# Antibody Fv variants against a DUF7674 protein

The target was the DUF7674 domain-containing protein from Lactococcus lactis.

Target sequence: MYYYSQAIKLLIDNFYELKEIYDDDEDYYIDLPYIFYESEFVPFIEKEIKENNINKLSSIFNFIEDLYINGDEKLKNLIGVSVIEALCLGPDFNYNMVHPYIGEVTKKEFDRMLNR

Starting Fv, numbered sequentially along each chain: VH: QVQLVESGGGVVRPGRSLRLSCAASGFTVRHTNMNWVRQAPGKGLEWVAYIRGRGGDKYYRDSVKGRFTISRDDSKNTLYLQMNSLRTEDTAVYYCARLGSGLLALINPELYESVWGLGTTVTVSS VL: DIVMTQSPLSLSVTPGEPASISCRSSQSLPERLASYTLDWYLQKPGHSPQLLIYLLSNRASGVPDRFSGSGSGTEYTLKISRVEAEDVGVYYCMQTLQATITFGQGTKLEIK

This is the structural model for those sequences.
């Protein structure tokens, strides 16, 4: 089981690009996992979507699914609010670009957000 | 304290260029979306462009695409608008603004609530 | 693009009386997303715009509780329970949905 207190560590351990960003701004992000996920993880996902990086997108959405399945309730809330909702509000969001990569639990959360 | 200060406005003839600057203090521009909004004399507010905080993706209103370029210099915490091929209909007060921070404004209003500069006037006339 | 239509475009109010300004969007996103995109601004004479209400109904820092926002679907309302002389100016709704930001036309509030 993953806990909310691990949220930043879980992210930076899985994606080195985000570790570099976190290390450059640690004082800003250290106690702000919702802000870090929304402000840094989401644009990272959007960049990989734009570049159509299949392997990276699979890794990203496998990570998201793992947190949904194995995270505590606050960590699940973080993913829902700061990742899924934030992606859906993105200026260039297209569900078809994420659909091939999302797991079953993640799909249900997108469906709920988009009224599908 | 959060502050945005625009500069670079002036009077120019059609077809010329201007570069607007917006110096930010009290927050870091690359953490938020930054906008230019204009207001023609006696008219309402009209969004011009924004640049996203991370990644720096740029979005423009249709009437300025290909003529205007939004950019920023993160080392100077400064936003720019390069305006080329200016037209008389571009005459306006140009505001720099932090807008549309969404749920981040609920989490940290001090850093993410919308804030506007004082504006800089651009007049394009023959 | 989403068009925001304000009504009325101008109103004249006796001090102490209520005022109501509406904003209609040309389309809406799913209800959960729509509430995250609507802000209200006031531009006082000679000043730059200032935030009044964000995310449909949240008052910005320093905004008196006589200001309130509400709405759903395509219909949104800013209410002032008792208008004061300092409330004079032009009120704008703004939405940030999709790839662009759009403002309503503005509603000029004057004191009778």
């Amino acid at each position: 089981m993953y806990y909310y207190s691990q949220a930043i560590k879980l992210l930076i351990d899985n994606f080195y690009e985000l570790k570099e960003i976190y290390d450059d701004d640690e004082d800003y992000y250290i106690d702000l996992p919702y802000i870090f996920y929304e402000s840094e993880f989401v644009p990272f996902i959007e960049k990989e979507i734009k570049e159509n990086n299949i392997n990276k997108l699979s890794s990203i959405f496998n990570f998201i699914e793992d947190l949904y399945i194995n995270g505590d309730e606050k960590l699940k809330n973080l993913i829902g609010v700061s990742v899924i909702e934030a992606l859906c509000l993105g200026p260039d969001f297209n569900y078809n670009m994420v659909h091939p990569y999302i797991g079953e639990v993640t799909k249900k959360e997108f469906d709920r957000m988009l009224n599908r | 304290q959060v502050q945005l200060v625009e500069s670079g406005g002036g009077v120019v003839r059609p077809g010329r260029s201007l570069r607007l600057s917006c110096a930010a203090s009290g927050f870091t521009v690359r953490h938020t979306n930054m906008n230019w909004v204009r207001q023609a004399p006696g008219k309402g507010l009209e969004w011009v462009a924004y640049i996203r905080g991370r990644g720096g993706d740029k979005y423009y209103r249709d009437s300025v695409k290909g003529r205007f370029t939004i950019s920023r210099d993160d080392s100077k915490n400064t936003l720019y608008l390069q305006m080329n091929s200016l037209r008389t209909e571009d005459t306006a007060v140009y505001y720099c603004a932090r807008l549309g921070s969404g749920l981040l404004a609920l989490i940290n209003p001090e850093l993410y609530e919308s804030v506007w500069g004082l504006g800089t006037t651009v007049t394009v006339s023959s | 693009d989403i068009v925001m239509t304000q009504s009325p475009l101008s109103l004249s109010v006796t001090p102490g009386e209520p005022a109501s300004i509406s904003c209609r969007s040309s389309q809406s996103l799913p209800e959960r997303l729509a509430s995250y995109t609507l802000d209200w601004y006031l531009q006082k004479p000679g000043h730059s715009p200032q935030l009044l209400i964000y995310l449909l109904s949240n008052r910005a820092s320093g905004v008196p509780d006589r200001f309130s926002g509400s709405g759903s679907g395509t219909e949104y309302t800013l209410k002032i329970s008792r208008v004061e002389a300092e409330d004079v100016g032009v009120y704008y709704c703004m939405q940030t949905l999709q790839a662009t930001i759009t403002f309503g036309q503005g509603t000029k509030l004057e004191i009778k």

All structures and binding outcomes here were predicted by computation, not measured.

## Trial 1: heavy Y112L, light R32E

Heavy Y112L with light R32E gave a predicted loss against the starting design, the first incumbent. Heavy Tyr112 had hydrogen-bonded to target Tyr28 and rested against Ile35. Light Arg32 had contacted target Met113, near the like-charged Arg112. Glutamate might have complemented that charge, but the variant could not be placed reliably, leaving the loss unexplained.

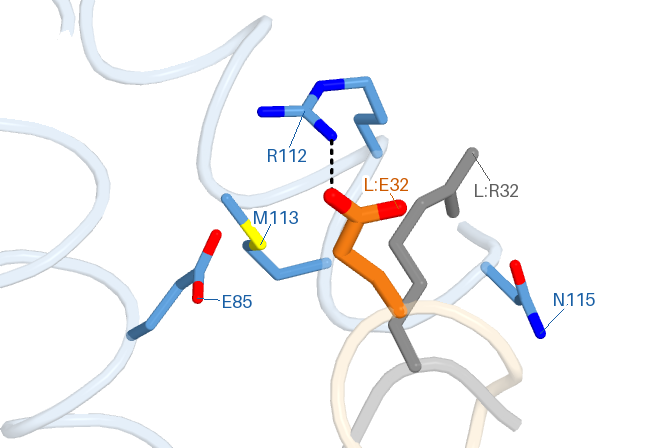
Light R32E (old side chain gray, new orange) is shown with target Glu85, Arg112, Met113 and Asn115 (blue). Here and below, any dashes link polar atoms that lie close in one sampled model; some don't hold up in repeat predictions, and the text doesn't count them.

## Trial 2: heavy R52S, light L33V

The predicted effect of heavy R52S and light L33V was strongly negative. Heavy Arg52 had formed a salt bridge with target Glu46, while light Leu33 had nestled among target Cys88, Leu89 and Met113. No dependable complex emerged, so the missing charge, the shorter hydrophobic side chain or both could have been responsible.

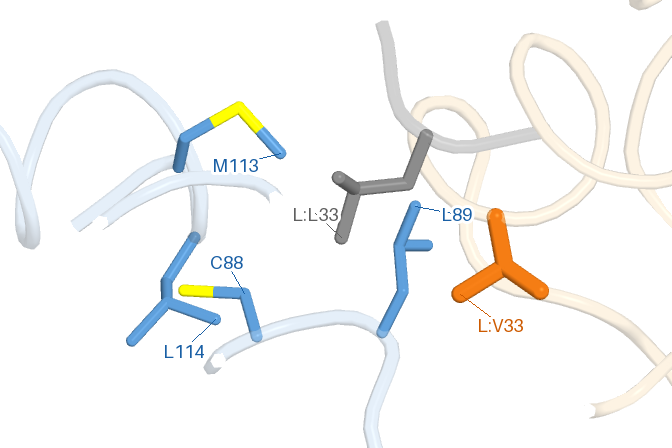
Light L33V is shown with target Cys88, Leu89, Met113 and Leu114.

## Trial 3: heavy H31R, light L33F

Heavy H31R plus light L33F was predicted to diminish binding greatly. Heavy His31 had hydrogen-bonded to target Asp25 and leaned on Tyr28. Arginine may have disturbed that arrangement, or the rigid phenylalanine may have fitted light Leu33's hydrophobic patch poorly. The variant's placement was too uncertain to tell.

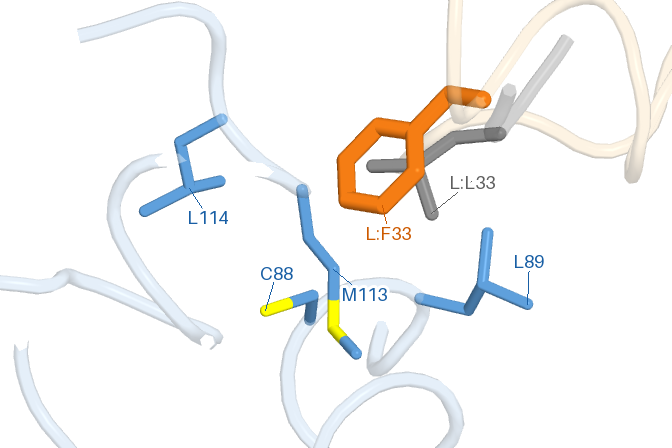
Light L33F is shown with target Cys88, Leu89, Met113 and Leu114.

## Trial 4: light A99L

Light A99L alone brought a predicted loss. The alanine, in CDR-L3, had sat against target Pro91. There may have been too little room for leucine, although no reliable structure was available to confirm crowding.

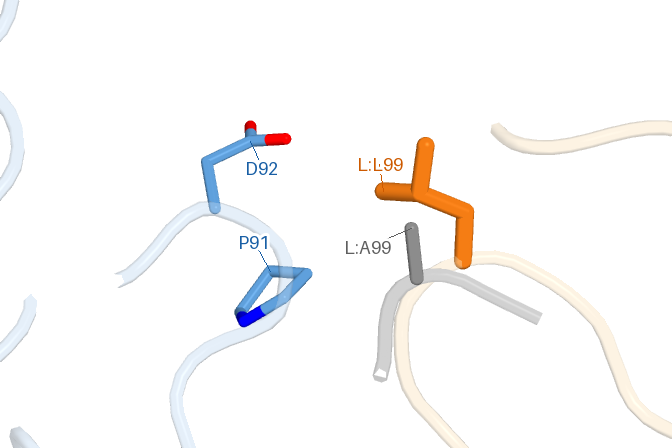
Light A99L appears beside target Pro91 and Asp92.

## Trial 5: heavy R30H, Y59R, Y112V, light L97F

Heavy R30H, Y59R and Y112V with light L97F left predicted binding about unchanged, and the incumbent stayed. Heavy His30 only grazed target Asp25, where arginine had made a salt bridge. Heavy Arg59 kept tyrosine's contact with target Pro91 but not its hydrogen bond to Asp92. Neither heavy Val112 nor light Phe97 engaged the target consistently. New contacts from heavy Leu103 to target Glu85, Ala86 and Leu89 may have compensated.

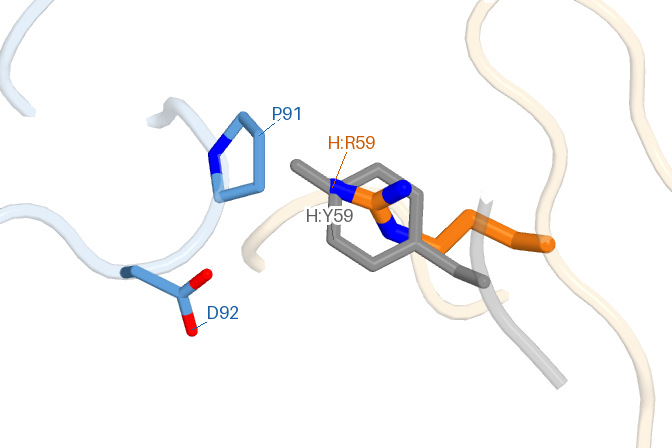
Heavy Y59R appears beside target Pro91 and Asp92.

## Trial 6: heavy H31Y, Y59R, L104H, light R32L

Combining heavy H31Y, Y59R and L104H with light R32L produced a large predicted loss. Heavy Leu104 had lain against target Ile35 and Glu38, where a more polar histidine might fit badly. However, the other swaps also replaced interface residues, and without a trustworthy complex none could be singled out.

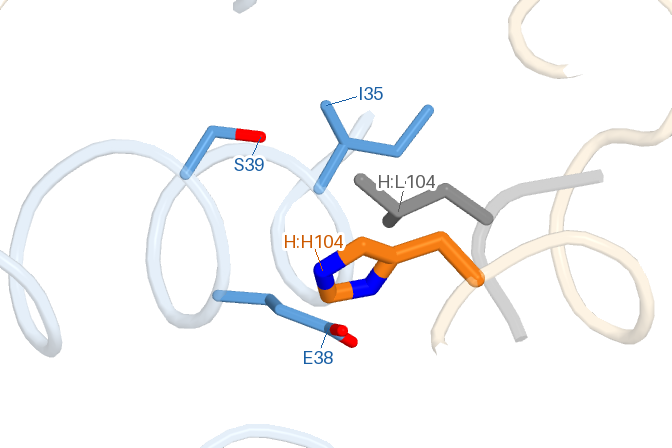
Heavy L104H is shown with target Ile35, Glu38 and Ser39, with the variant superimposed on the earlier design's pose.

## Trial 7: heavy R54K

Heavy R54K had a strongly negative predicted effect. The arginine had formed salt bridges with target Asp25 and Glu40 and contacted Pro43, whereas the lysine variant found no convincing placement. Because the charge was preserved, arginine's longer reach and broad, hydrogen-bonding guanidinium group probably mattered for spanning the acids.

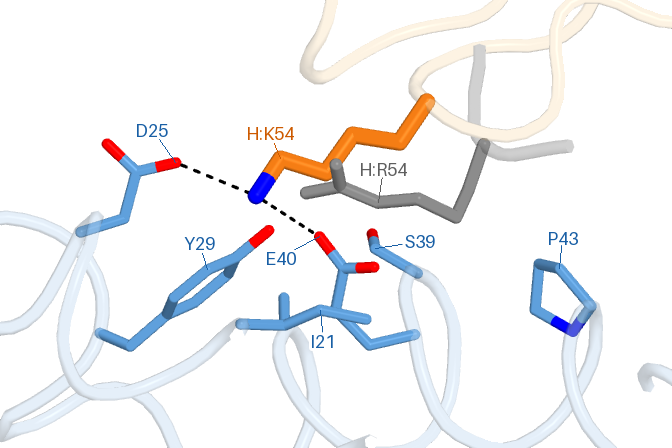
Heavy R54K is shown among target residues including Asp25, Glu40 and Pro43.

## Trial 8: heavy L103R

Heavy L103R was predicted to boost binding, and the variant became the incumbent. Leucine at this CDR-H3 position had simply rested on target Val81. Arginine formed salt bridges with target Glu38 and Glu85, hydrogen-bonded to the Val81 backbone and lay against Leu89. It probably exploited acidic surroundings that leucine could not pair with. Elsewhere, light Arg32 gained contact with target Arg112, and light Leu33 left target Cys88.

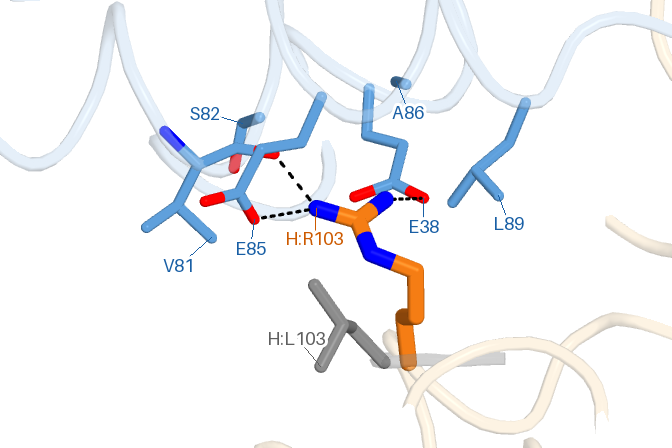
Heavy L103R is shown among target residues including Glu38, Val81, Glu85 and Leu89.

## Trial 9: light P30Q, L33I

Light P30Q and L33I together gave a large predicted loss. In the incumbent, light Pro30 only skimmed target Met113 and Asn115, while light Leu33 contacted target Leu89. The variant's binding mode was unresolved. Removing proline may have loosened CDR-L1, or isoleucine's branch near the backbone may have spoiled the fit.

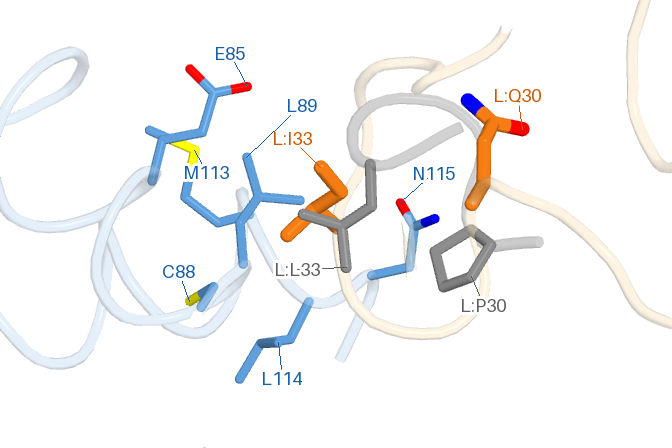
Light L33I and P30Q are shown with target residues including Leu89, Met113 and Asn115.

## Trial 10: heavy G55S, N108Y

The predicted effect of heavy G55S and N108Y was positive, and both were carried forward. Heavy Asn108 had scarcely reached target Ile35. Tyrosine spread across target Leu32, Tyr34 and Ile35 and hydrogen-bonded to the Tyr34 backbone, using both ring and polar group. Heavy Ser55 merely brushed target Pro43, making tyrosine the likelier contributor, though neither swap was tested alone. Among other shifts, the salt bridge from heavy Asp57 to target Lys50 disappeared.

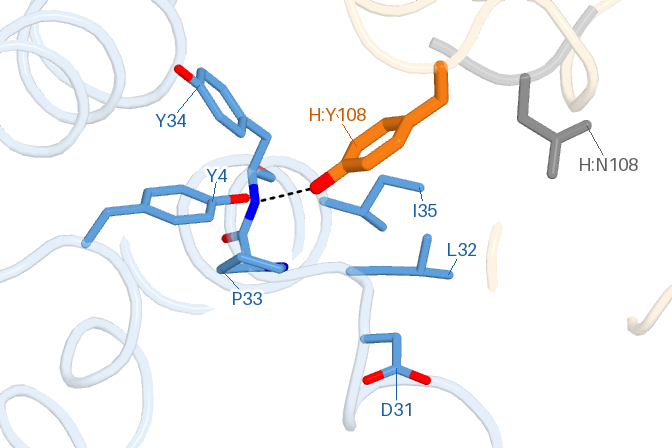
Heavy N108Y is shown near target Leu32, Tyr34 and Ile35, with the old binder superimposed on the new pose.

## Trial 11: light R32P, Y36L

Light R32P with Y36L was predicted to be roughly neutral, so the incumbent remained. Proline kept the contact with target Met113 and removed the like charge near Arg112. Leucine still covered target Glu85 and Leu89, without tyrosine's hydrogen bond to Glu85. Either the repulsion and the hydrogen bond both mattered little, or the changes offset each other.

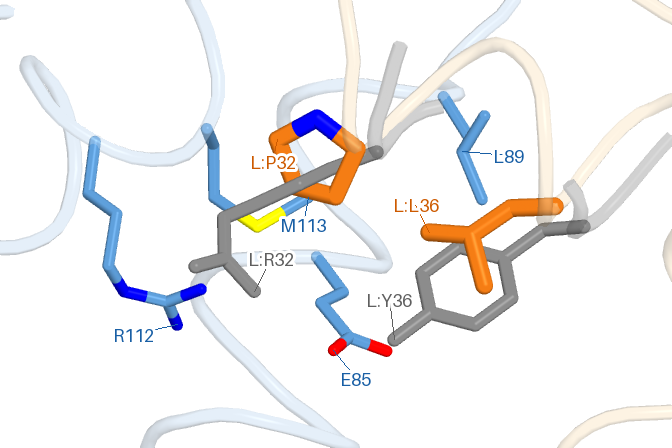
Light Y36L and R32P are shown with target Glu85, Leu89, Arg112 and Met113.

## Trial 12: heavy R30Y, H31R, S55Y, light P30L

Heavy R30Y, H31R and S55Y with light P30L were predicted to diminish binding. The salt bridge to target Asp25 passed from heavy position 30 to Arg31, replacing histidine's hydrogen bond. Heavy Tyr55 reached target Pro43, Phe44 and Lys47, while light Leu30 made no lasting contact. With interactions both added and removed, the contacts did not clearly explain the loss.

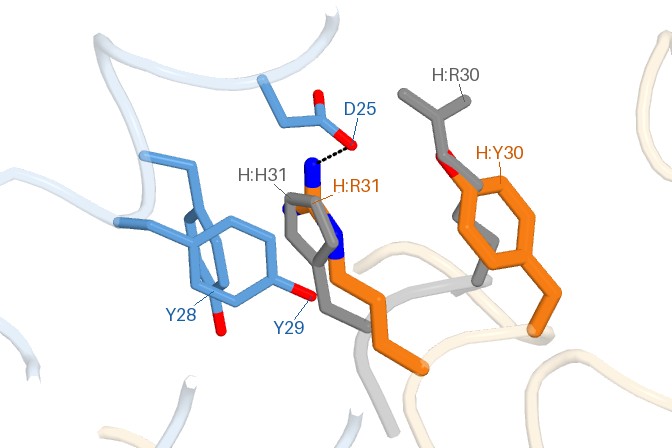
Heavy H31R and R30Y appear with target Asp25, Tyr28 and Tyr29.

## Trial 13: heavy R30F, H31L

Heavy R30F and H31L led to a predicted loss. Heavy Phe30 found no stable partner, and heavy Leu31 retained only target Tyr28. These nonpolar side chains gave up CDR-H1's salt bridge and hydrogen bond to target Asp25, a plausible cause. Heavy Arg54 also shifted, leaving target Ile21 and engaging Tyr29.

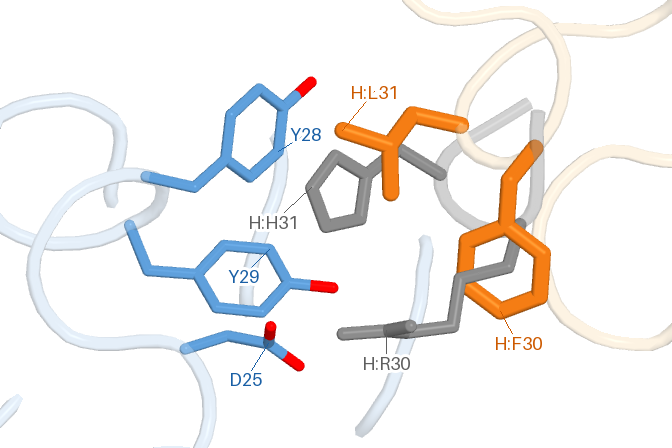
Heavy H31L and R30F appear with target Asp25, Tyr28 and Tyr29.

## Trial 14: heavy T32F, Y59W, Y112F, light Y36L

Heavy T32F, Y59W and Y112F with light Y36L yielded a predicted gain, and all entered the incumbent. Heavy Phe32 made glancing contact with target Tyr28. Heavy Trp59 and Phe112 rested on target Pro91 and Ile35 respectively, like the outgoing tyrosines, whose starting hydrogen bonds had already lapsed. Light Leu36 stayed against target Glu85 and Leu89 but lost the hydrogen bond to Glu85.

Elsewhere, heavy Arg52 met target Pro43, and the backbones of light Gln98 and target Leu89 formed a hydrogen bond. A subtly better seating may have explained the gain, but no single swap could be credited.

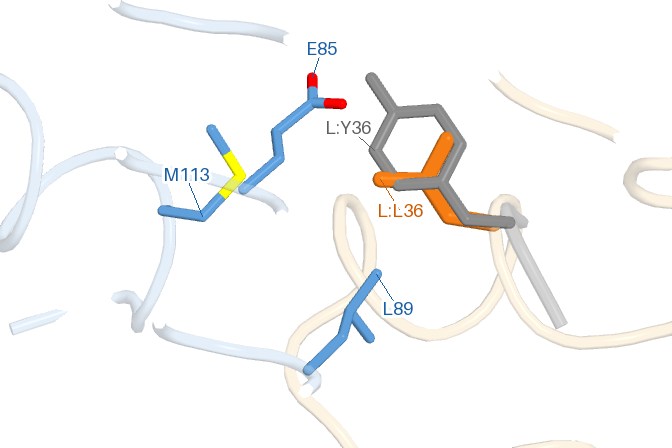
Light Y36L is shown with target Glu85, Leu89 and Met113.

## Trial 15: heavy R52I, R54D

For heavy R52I and R54D, the predicted effect was strongly negative. Heavy Arg52 had paired with target Glu46, and heavy Arg54 with target Asp24, Asp25 and Glu40. Isoleucine held no steady contact, while aspartate hydrogen-bonded to target Tyr29 but put negative charge beside Glu40. Heavy Arg30 also lost its bridge to target Asp25. Broken charge pairing, compounded by repulsion, was the likely cause.

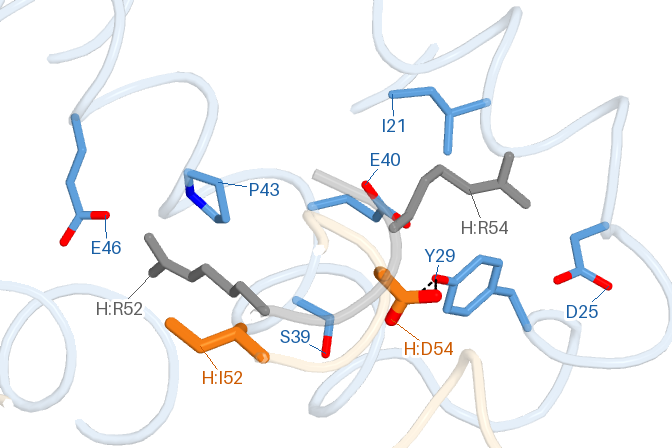
Heavy R54D and R52I are shown with target residues including Asp25, Tyr29, Glu40 and Glu46.

## The final design

The trial 14 variant ranked best, with a large predicted gain over the start and a confidently modelled interface. It carried heavy T32F, G55S, Y59W, L103R, N108Y and Y112F, plus light Y36L.

Final sequence: VH: QVQLVESGGGVVRPGRSLRLSCAASGFTVRHFNMNWVRQAPGKGLEWVAYIRGRSGDKWYRDSVKGRFTISRDDSKNTLYLQMNSLRTEDTAVYYCARLGSGRLALIYPELFESVWGLGTTVTVSS VL: DIVMTQSPLSLSVTPGEPASISCRSSQSLPERLASLTLDWYLQKPGHSPQLLIYLLSNRASGVPDRFSGSGSGTEYTLKISRVEAEDVGVYYCMQTLQATITFGQGTKLEIK

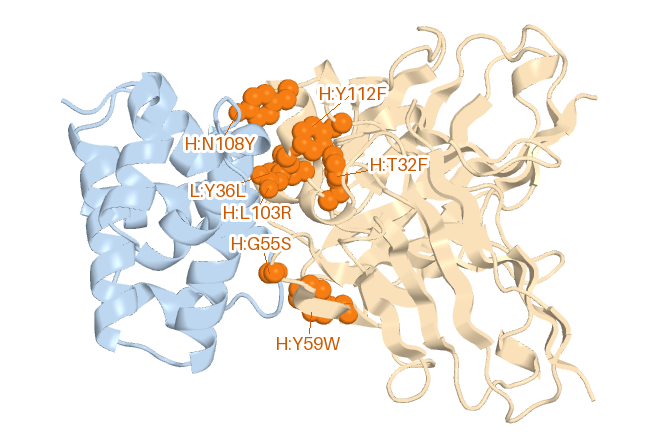
The final complex shows the target in pale blue, the binder in pale orange and side chains differing from the start as orange spheres.

## What this target wants from a binder

The predictions favored arginines facing the target's acids: heavy Arg54 at Asp24, Asp25 and Glu40, heavy Arg103 at Glu38 and Glu85, and heavy Arg52 at Glu46. Single swaps supported the first two. Heavy Arg30 and His31 added polar contacts to target Asp25, although one combination tolerated losing that arginine.

They also favored aromatic or aliphatic side chains over nonpolar patches. Heavy Leu104, Tyr108 and Phe112 covered the target's Leu32 to Ile35 stretch, heavy Trp59 met target Pro91, and light Leu33 and Leu36 lay against target Leu89. Tyrosine hydroxyls appeared dispensable at heavy 59 and 112 and light 36.

The predictions argued against lysine or an acid at heavy 54, leucine at light 99, and making heavy 30 and 31 both nonpolar. They also favored keeping light Leu33, since valine, phenylalanine and isoleucine each accompanied a large predicted loss, though always alongside another swap.